# Reshaping a minibinder against a Micrococcales CHRD domain

A surface that mixes small nonpolar side chains, histidines, exposed backbone and acidic groups poses a chemical problem. A binder must cover the greasy parts closely while giving any polar group it buries a partner in place of water. Here that surface belongs to a CHRD domain-containing protein from Micrococcales, and the binder is a helical miniprotein of 64 residues. All structures and binding outcomes below are computed predictions, not measurements.

Target sequence, possibly a single domain of the protein: MKSHAFRTAAVATAIISLLGITAPAEAKPGAAPAIPLNTGQEVGPVHTGAGGSFTYTIDDDELCYTLTVRDLSAPAMAAHIHLASRNVAGGVVIPLEVDSGTDWTIDTCTTEDSAVLAAIESNPGDYYVNVHNADFPGGEVRGQLK

Starting binder: MTAEEVAEAMSRAFEALYGSDYREKFRGMSDEEKARFGREAKRRIRERFPEAWRRMEEFIRSLR

The two are predicted to dock like this:
Amino acid sequence: MKSHAFRTAAVATAIISLLGITAPAEAKPGAAPAIPLNTGQEVGPVHTGAGGSFTYTIDDDELCYTLTVRDLSAPAMAAHIHLASRNVAGGVVIPLEVDSGTDWTIDTCTTEDSAVLAAIESNPGDYYVNVHNADFPGGEVRGQLK
Amino acid sequence: MTAEEVAEAMSRAFEALYGSDYREKFRGMSDEEKARFGREAKRRIRERFPEAWRRMEEFIRSLR
């Protein structure tokens, strides 16, 4: 008799714990997910094992981003946002900063044409990030925006 | 110009500056050494092999 009634009362304690954890109602929908950069997204064959990630935010004429690369086969020489759908190479739209090594992170903001940034924000799948080096002038790692 | 032709021109520039084993030497560098090498190599290629550098830039711009 003791255990059943008090165990039911302990349910109130468990309910309190559940109520306490339900406070995450402030989940932030629309937080931009990290965009994977990899060799497999390149148009031409690239089999080096290099990788990275890209995140970005747009506010009118301001693009802020974090660009991370790991294990590039040669020093990075340039990076950009390009205009093309998956599996297609396209023209440069926005130059991005790079470090000179093979493993680094750039975290910065740049001022760009607000109409260009609006287009990226409206149709991110039409754009990709690409990191170029001397061994892969067309790019070693690529990531389609989303 | 193809990506392969651009890469070959850049490879010849690196070999002229650093020797034919430059990739093997590079792979043996620490992360800090690789960053320093990359910075210096960009500068030296722009100065001594401006045609190879221009070809890479033009190739990237011609992607459309």
């Amino acid at each position: 008799m003791k255990s059943h009634a008090f165990r039911t009362a302990a349910v109130a304690t468990a309910i309190i714990s559940l109520l306490g954890i339900t406070a995450p109602a402030e989940a932030k929908p629309g937080a931009a997910p990290a965009i994977p950069l990899n060799t497999g997204q390149e148009v031409g064959p690239v089999h080096t094992g290099a990788g990275g990630s890209f995140t970005y935010t747009i506010d009118d004429d301001e693009l802020c981003y974090t660009l991370t690369v790991r294990d590039l086969s040669a020093p990075a020489m340039a990076a950009h946002i390009h205009l093309a759908s998956r599996n297609v190479a396209g023209g440069v739209v926005i130059p991005l900063e790079v470090d000179s090594g093979t493993d680094w992170t750039i975290d910065t903001c740049t001022t760009e044409d607000s109409a260009v940034l609006a287009a990226i924000e409206s149709n991110p799948g039409d754009y990709y990030v690409n990191v170029h080096n001397a061994d892969f002038p067309g790019g070693e790692v690529r990531g389609q925006l989303k | 110009m193809t990506a392969e032709e651009v890469a070959e021109a850049m490879s010849r520039a690196f070999e002229a500056l650093y020797g034919s084993d430059y990739r093997e030497k590079f792979r043996g560098m620490s992360d800090e050494e690789k960053a320093r090498f990359g910075r210096e190599a960009k500068r030296r290629i722009r100065e001594r092999f401006p045609e190879a550098w221009r070809r890479m830039e033009e190739f990237i711009r011609s992607l459309r």

On the target, strands contribute Met77, His80, His82, Asp103, His132 and Asn133, while loops supply Ala74, Pro75, Gly91, Thr102, Ala134, Asp135 and Pro137. Each trial makes one or more substitutions in the current lead, the best design so far, which is initially the starting binder.

## Trial 1: F59K

The binder's Phe59, in helix 4, rests against the target's Pro137 and is replaced by lysine. Next to the current lead, the F59K variant is predicted to bind far worse, and no reliable bound arrangement emerges. Aromatic rings stack well on proline, and a flexible, charged chain is probably a poor cover for it.

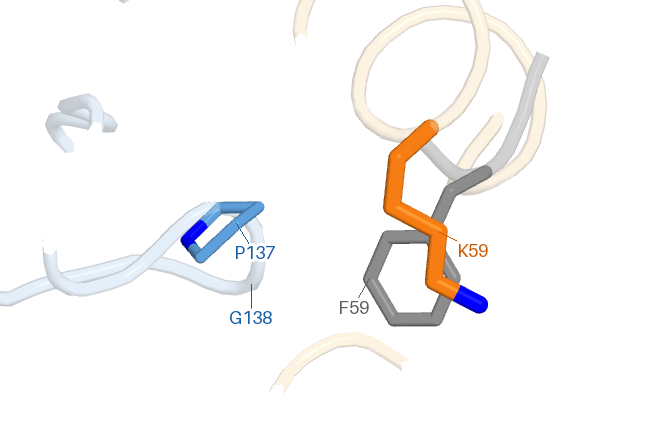
F59K near the target's Pro137 and Gly138, with the old side chain in gray, the new one in orange and target residues in blue. Only one of the repeated predictions is pictured each time, with dashes for its possible hydrogen bonds; the text follows the consensus of the predictions, so the two can differ.

## Trial 2: L63F

Leu63, in the binder's terminal loop, touches the target's Ala89 and forms a backbone hydrogen bond with Gly91. The binder bearing L63F underperforms the current lead in the prediction. The ring reaches the target's His82 but gives up both original interactions, and two other contacts disappear, including binder Ile60 with target His80. The bulkier residue may displace this end of the binder.

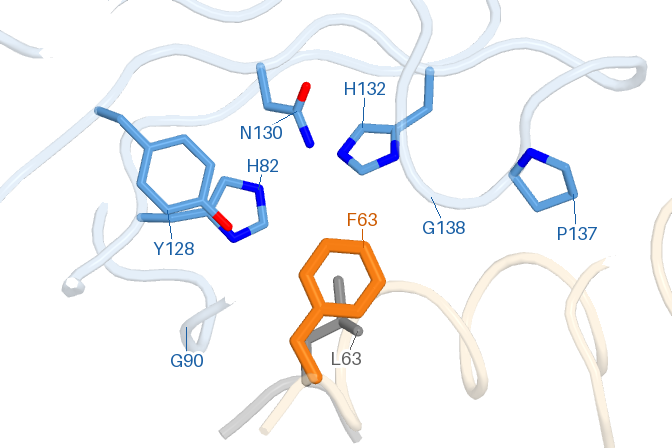
L63F among target residues including His82, Gly90 and His132.

## Trial 3: I60V

Ile60, in binder helix 4, lies against the target's His80 and His132. Introducing I60V sharply decreases predicted affinity. Valine still meets both histidines, so no partner is lost outright, but with one carbon fewer it may fill the space less snugly.

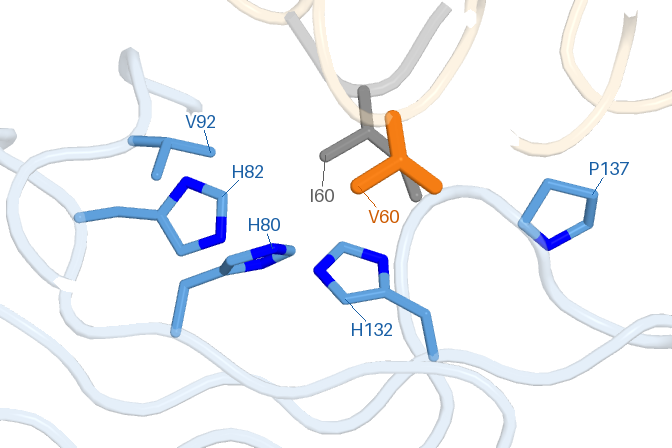
I60V beside the target's His80, His82 and His132.

## Trial 4: D31K/R39K

In binder helix 3, Asp31 sits near the similarly charged Asp103 of the target, while Arg39 grazes Asp99 and Ser100. Both become lysine. The D31K/R39K variant is predicted to bind better and becomes the current lead.

Lys31 lies against the target's Asp103 and forms a salt bridge with it, whereas Lys39 only brushes Ser100. Turning repulsion into attraction is the likeliest explanation, though the paired substitutions cannot be credited separately. The gain comes despite the loss of binder Leu63's backbone hydrogen bond.

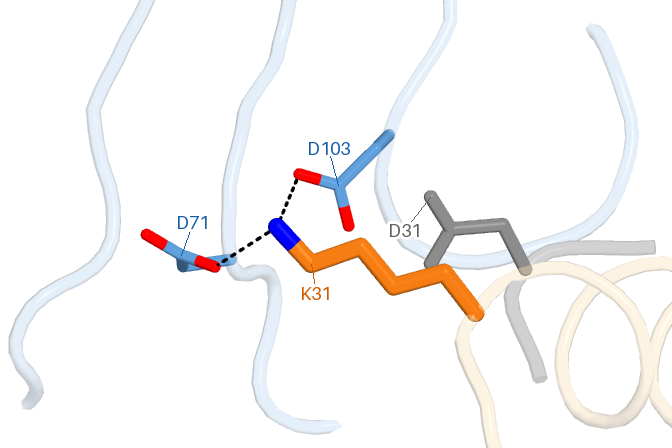
D31K near the target's Asp71 and Asp103.

## Trial 5: A35V

Ala35, in binder helix 3, makes glancing contact with the target's Ser100 and Gly101. The binder bearing A35V falls far behind the current lead in predicted binding. Valine has the same faint contacts, which leaves the loss unexplained. Its branched side chain is less comfortable in a helix and could also crowd the target loop.

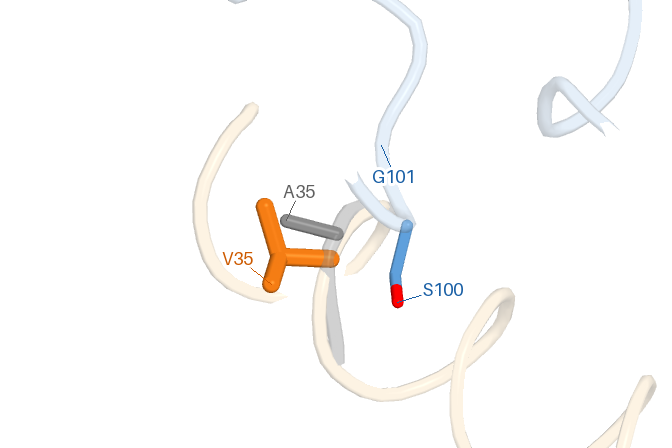
A35V opposite the target's Ser100 and Gly101.

## Trial 6: K31P/R64L

This pair replaces the binder's Lys31, salt-bridged to target Asp103, and its terminal Arg64, which skims the target loop from Ala89 to Gly91. Introducing K31P/R64L greatly lowers modelled affinity. Leu64 settles against the target's Gly91 and Leu63 regains its hydrogen bond, but Pro31 holds no lasting contact. The missing salt bridge and proline's backbone constraints are plausible causes, though neither substitution is tested alone.

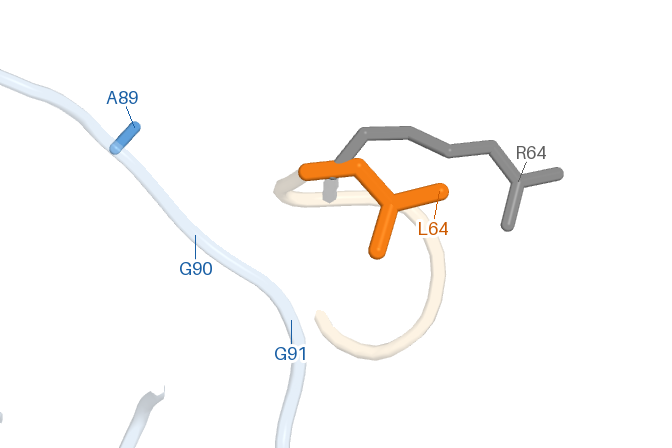
R64L beside the target's Ala89, Gly90 and Gly91.

## Trial 7: Y22L/F37R

The binder's Tyr22, in helix 2, lightly touches target Asp135, and Phe37, in helix 3, covers target Pro75. Next to the current lead, the Y22L/F37R variant is expected to bind far worse, with no dependable placement on the target. Two aromatic rings vanish and a charge arrives at a nonpolar contact, so either substitution could be responsible.

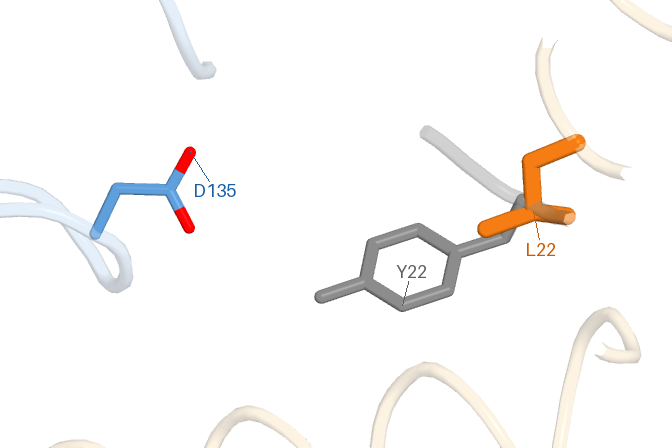
Y22L near the target's Asp135, with the variant overlaid on the earlier design's pose.

## Trial 8: K31E/R46K

Here the binder's Lys31, partner of target Asp103, changes along with Arg46, a helix 3 residue with no persistent target contact. The binder bearing K31E/R46K is computed to underperform the current lead. Lys46 also stays clear of the target, while Glu31 puts a negative charge back beside Asp103. This fits a preference for positive charge at position 31, although a second substitution again clouds the attribution.

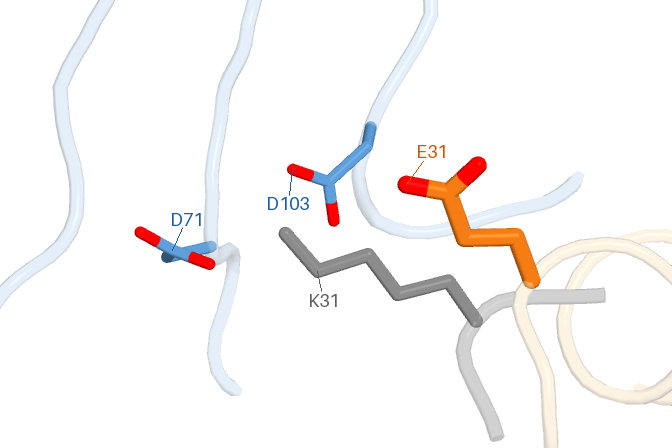
K31E near the target's Asp71 and Asp103.

## Trial 9: R23G

Arg23, in binder helix 2, forms a salt bridge with the target's Asp135. Introducing R23G causes a large drop in predicted affinity, and the complex can no longer be modelled with confidence. Glycine removes the charge pair and tends to loosen helices, and both effects probably count.

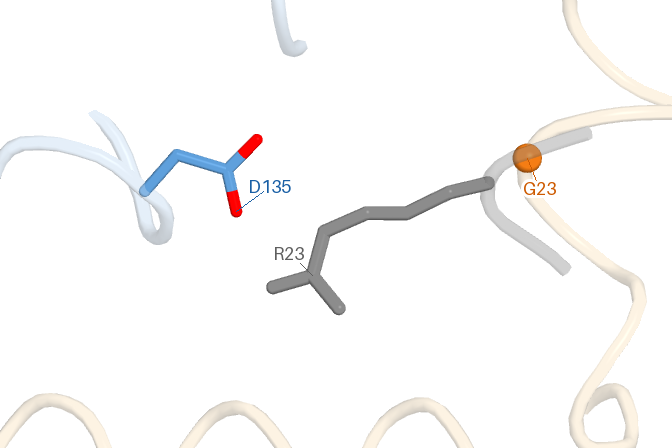
R23G and the target's Asp135, with the variant superimposed on the earlier design's pose.

## Trial 10: F26Y

Phe26, in binder helix 2, nestles against the target's Ala74, Pro75 and Thr102. Compared with the current lead, the F26Y variant is predicted to bind far worse. Tyrosine keeps all three partners, and binder Leu63 even recovers its hydrogen bond, so the contacts do not explain the result. The added hydroxyl may be hard to fit or to keep hydrated.

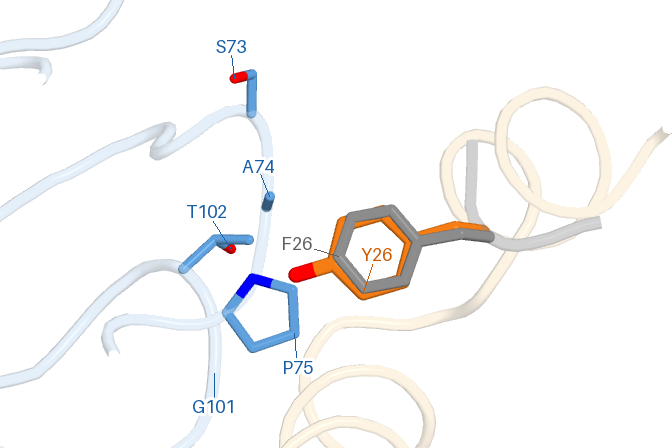
F26Y with the target's Ala74, Pro75 and Thr102.

## Trial 11: F26M

The same binder Phe26, spanning target Ala74, Pro75 and Thr102, now becomes methionine. The binder bearing F26M trails the current lead by a wide predicted margin. Met26 retains the first two partners but misses Thr102, and contacts gained by the binder's Lys42 and Met56 do not compensate. Hydrophobicity alone seems insufficient without the shape of the phenyl ring.

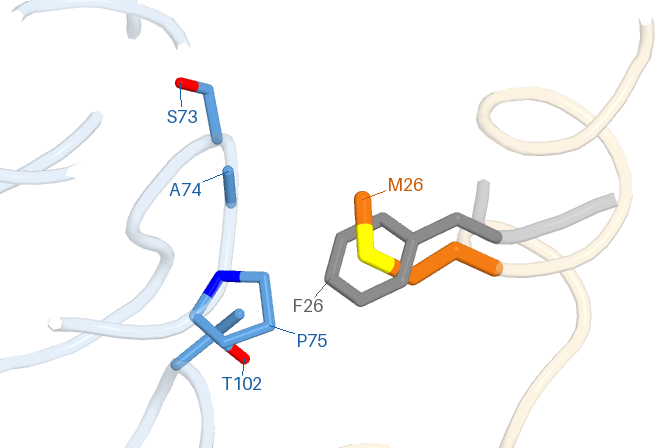
F26M facing the target's Ser73, Ala74, Pro75 and Thr102.

## Trial 12: E57M

Glu57, in binder helix 4, has no consistent contact with the target. Introducing E57M increases predicted affinity, and this variant takes over as the current lead.

Met57 makes no regular target contact either, but other binder residues gain some. Lys42 hydrogen-bonds to the backbone of target Met77, Met56 meets Pro137, and Leu63 bonds to Gly91 again. The effect may be indirect, through the seating of helix 4, but these same contacts also appear in weaker variants and cannot fully explain it.

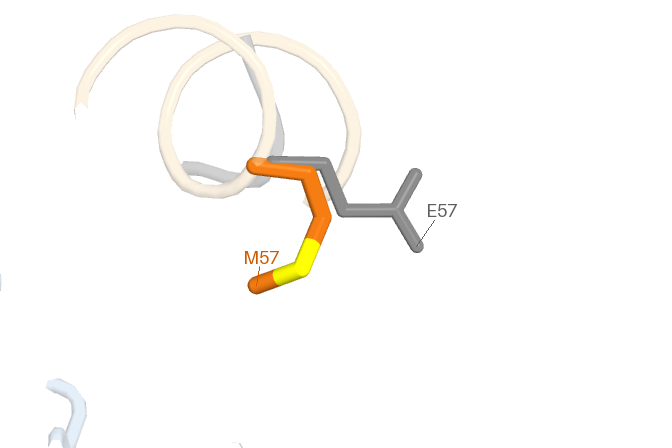
E57M, with no target residue near enough to be drawn.

## Trial 13: A13V

Ala13, in binder helix 1, does not engage the target in any sustained way. Next to the current lead, the A13V variant binds worse in the model. Valine adds no target contact, so the cause may lie within the binder, perhaps in its lower helix propensity.

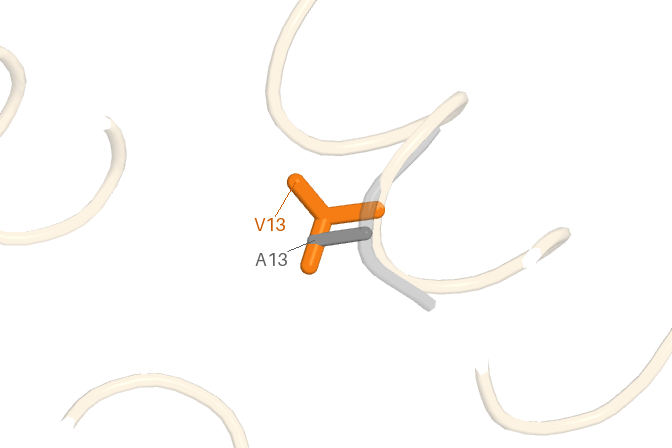
A13V, shown without target residues because none lies close enough.

## Trial 14: K42M

Lys42, in binder helix 3, lies along the target's Met77 and hydrogen-bonds to its backbone. The binder bearing K42M is predicted to perform far below the current lead and finds no convincing bound position. Methionine mimics lysine's nonpolar stem but cannot donate that bond, suggesting that the charged tip of this long side chain matters.

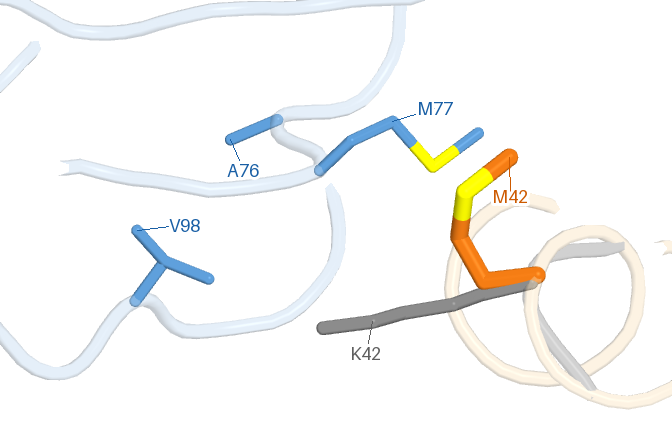
K42M near the target's Ala76, Met77 and Val98, with the variant placed on the earlier design's pose.

## Trial 15: F26A

This substitution trims the binder's Phe26, which contacts target Ala74, Pro75 and Thr102, to a methyl group. Introducing F26A severely reduces computed affinity and leaves the binding mode uncertain. Alanine presumably leaves a gap. Together with tyrosine and methionine, it points to a site that needs both phenylalanine's shape and its nonpolar edge.

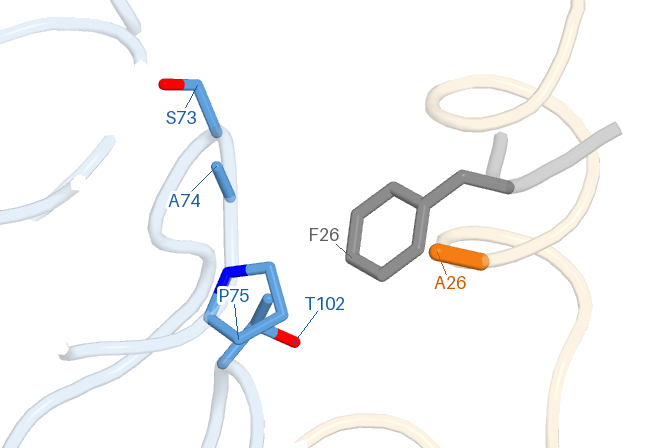
F26A opposite the target's Ala74, Pro75 and Thr102.

## Trial 16: Y22I

The binder's Tyr22, which just reaches target Asp135, is now changed on its own. Against the current lead, the Y22I variant is predicted to bind far worse, with no well-defined complex. So faint a contact hardly accounts for this. Tyrosine may instead support the binder's fold around Arg23 and Phe26, a role that leucine in trial 7 might also fail to fill.

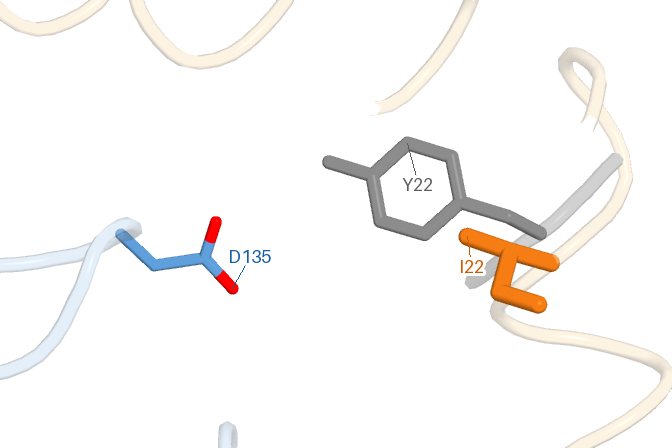
Y22I near the target's Asp135, with the variant overlaid on the earlier design's pose.

## Trial 17: R23L/K34E

The binder's Arg23 pairs with target Asp135, while Lys34, in helix 3, now only grazes Gly101 and Thr102. The binder bearing R23L/K34E greatly underperforms the current lead in the prediction and cannot be placed reliably. Leucine, like glycine, cannot form the salt bridge, and Glu34 would add negative charge near the target's Asp103. Their shares of the loss cannot be separated.

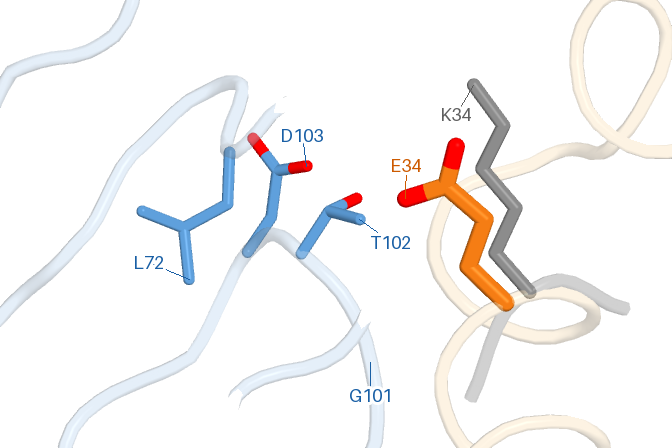
K34E near the target's Gly101, Thr102 and Asp103, with the variant superimposed on the earlier design's pose.

## Trial 18: K42N

The binder's Lys42, which touches target Met77 and bonds to its backbone, becomes asparagine. Introducing K42N decreases expected affinity steeply. Asn42 still touches Met77 but bonds to the backbone of target Ala76, as lysine did in the starting design, and binder Met10 gains contact with Met77. A hydrogen bond alone therefore seems insufficient. Given the methionine result, lysine's combination of reach and charge is probably what counts.

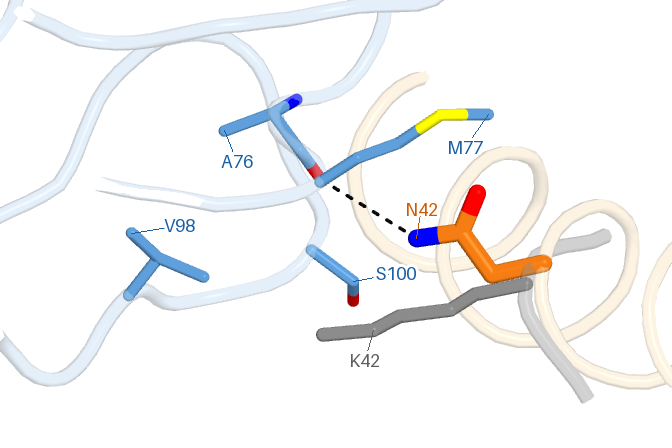
K42N among the target's Ala76, Met77, Val98 and Ser100.

## Trial 19: M56F

Met56, in binder helix 4, contacts the target's Met77, His132, Asn133, Ala134 and Pro137. Next to the current lead, the M56F variant is predicted to bind better, and it is carried forward. Phe56 keeps all those partners except Ala134, so the gain likely reflects a better fit. A rigid ring can lie broadly against methionine, histidine and proline while giving up less flexibility on binding.

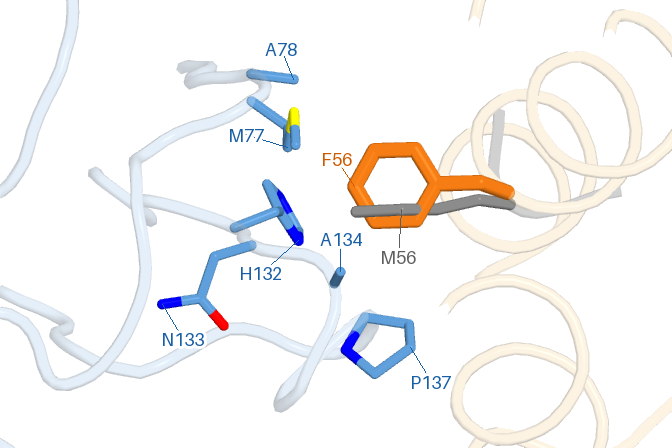
M56F surrounded by target residues including Met77, His132, Asn133 and Pro137.

## The resulting design

The best design overall carries D31K/R39K/M56F/E57M. It is predicted to bind far better than the starting binder, with a confidently modelled interface in which its Met57 now touches the target's Ala78.

Final binder: MTAEEVAEAMSRAFEALYGSDYREKFRGMSKEEKARFGKEAKRRIRERFPEAWRRFMEFIRSLR

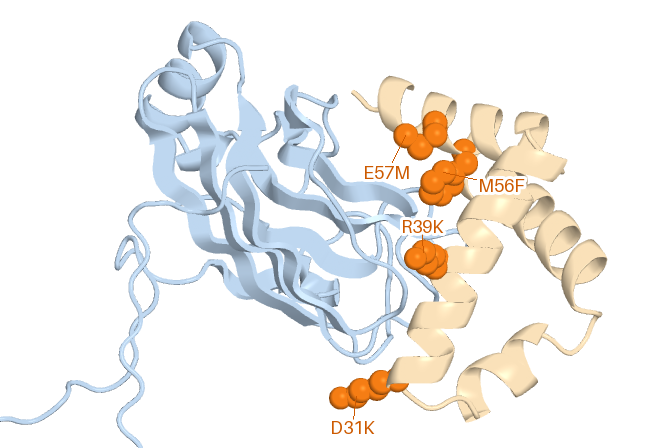
The whole final complex, with the target in pale blue, the binder in pale orange and side chains that differ from the start as orange spheres.

## What this target wants from a binder

The predictions favor close-fitting nonpolar side chains over two patches. Around the target's Met77, His132 and Pro137, they prefer phenylalanine at binder positions 56 and 59 and isoleucine at 60, with Val6, Ala7, Met10, Phe14 and Trp53 completing the cover. At the target's Ala74, Pro75 and Thr102, they favor phenylalanine at binder position 26, with Phe37 alongside.

Long, positively charged binder residues suit the polar sites: Arg23 for target Asp135, Lys42 for the Met77 backbone, and probably Lys31 for Asp103. Away from the main contacts, the models prefer the binder to have Tyr22, Met57, Leu63 and alanine at 13 and 35.

They disfavor acidic residues near the target's aspartates, charges over its prolines, and proline or glycine in place of the binder's salt-bridging residues. Even conservative substitutions such as I60V and F26Y call for caution, since keeping the same neighbors does not guarantee the same predicted affinity.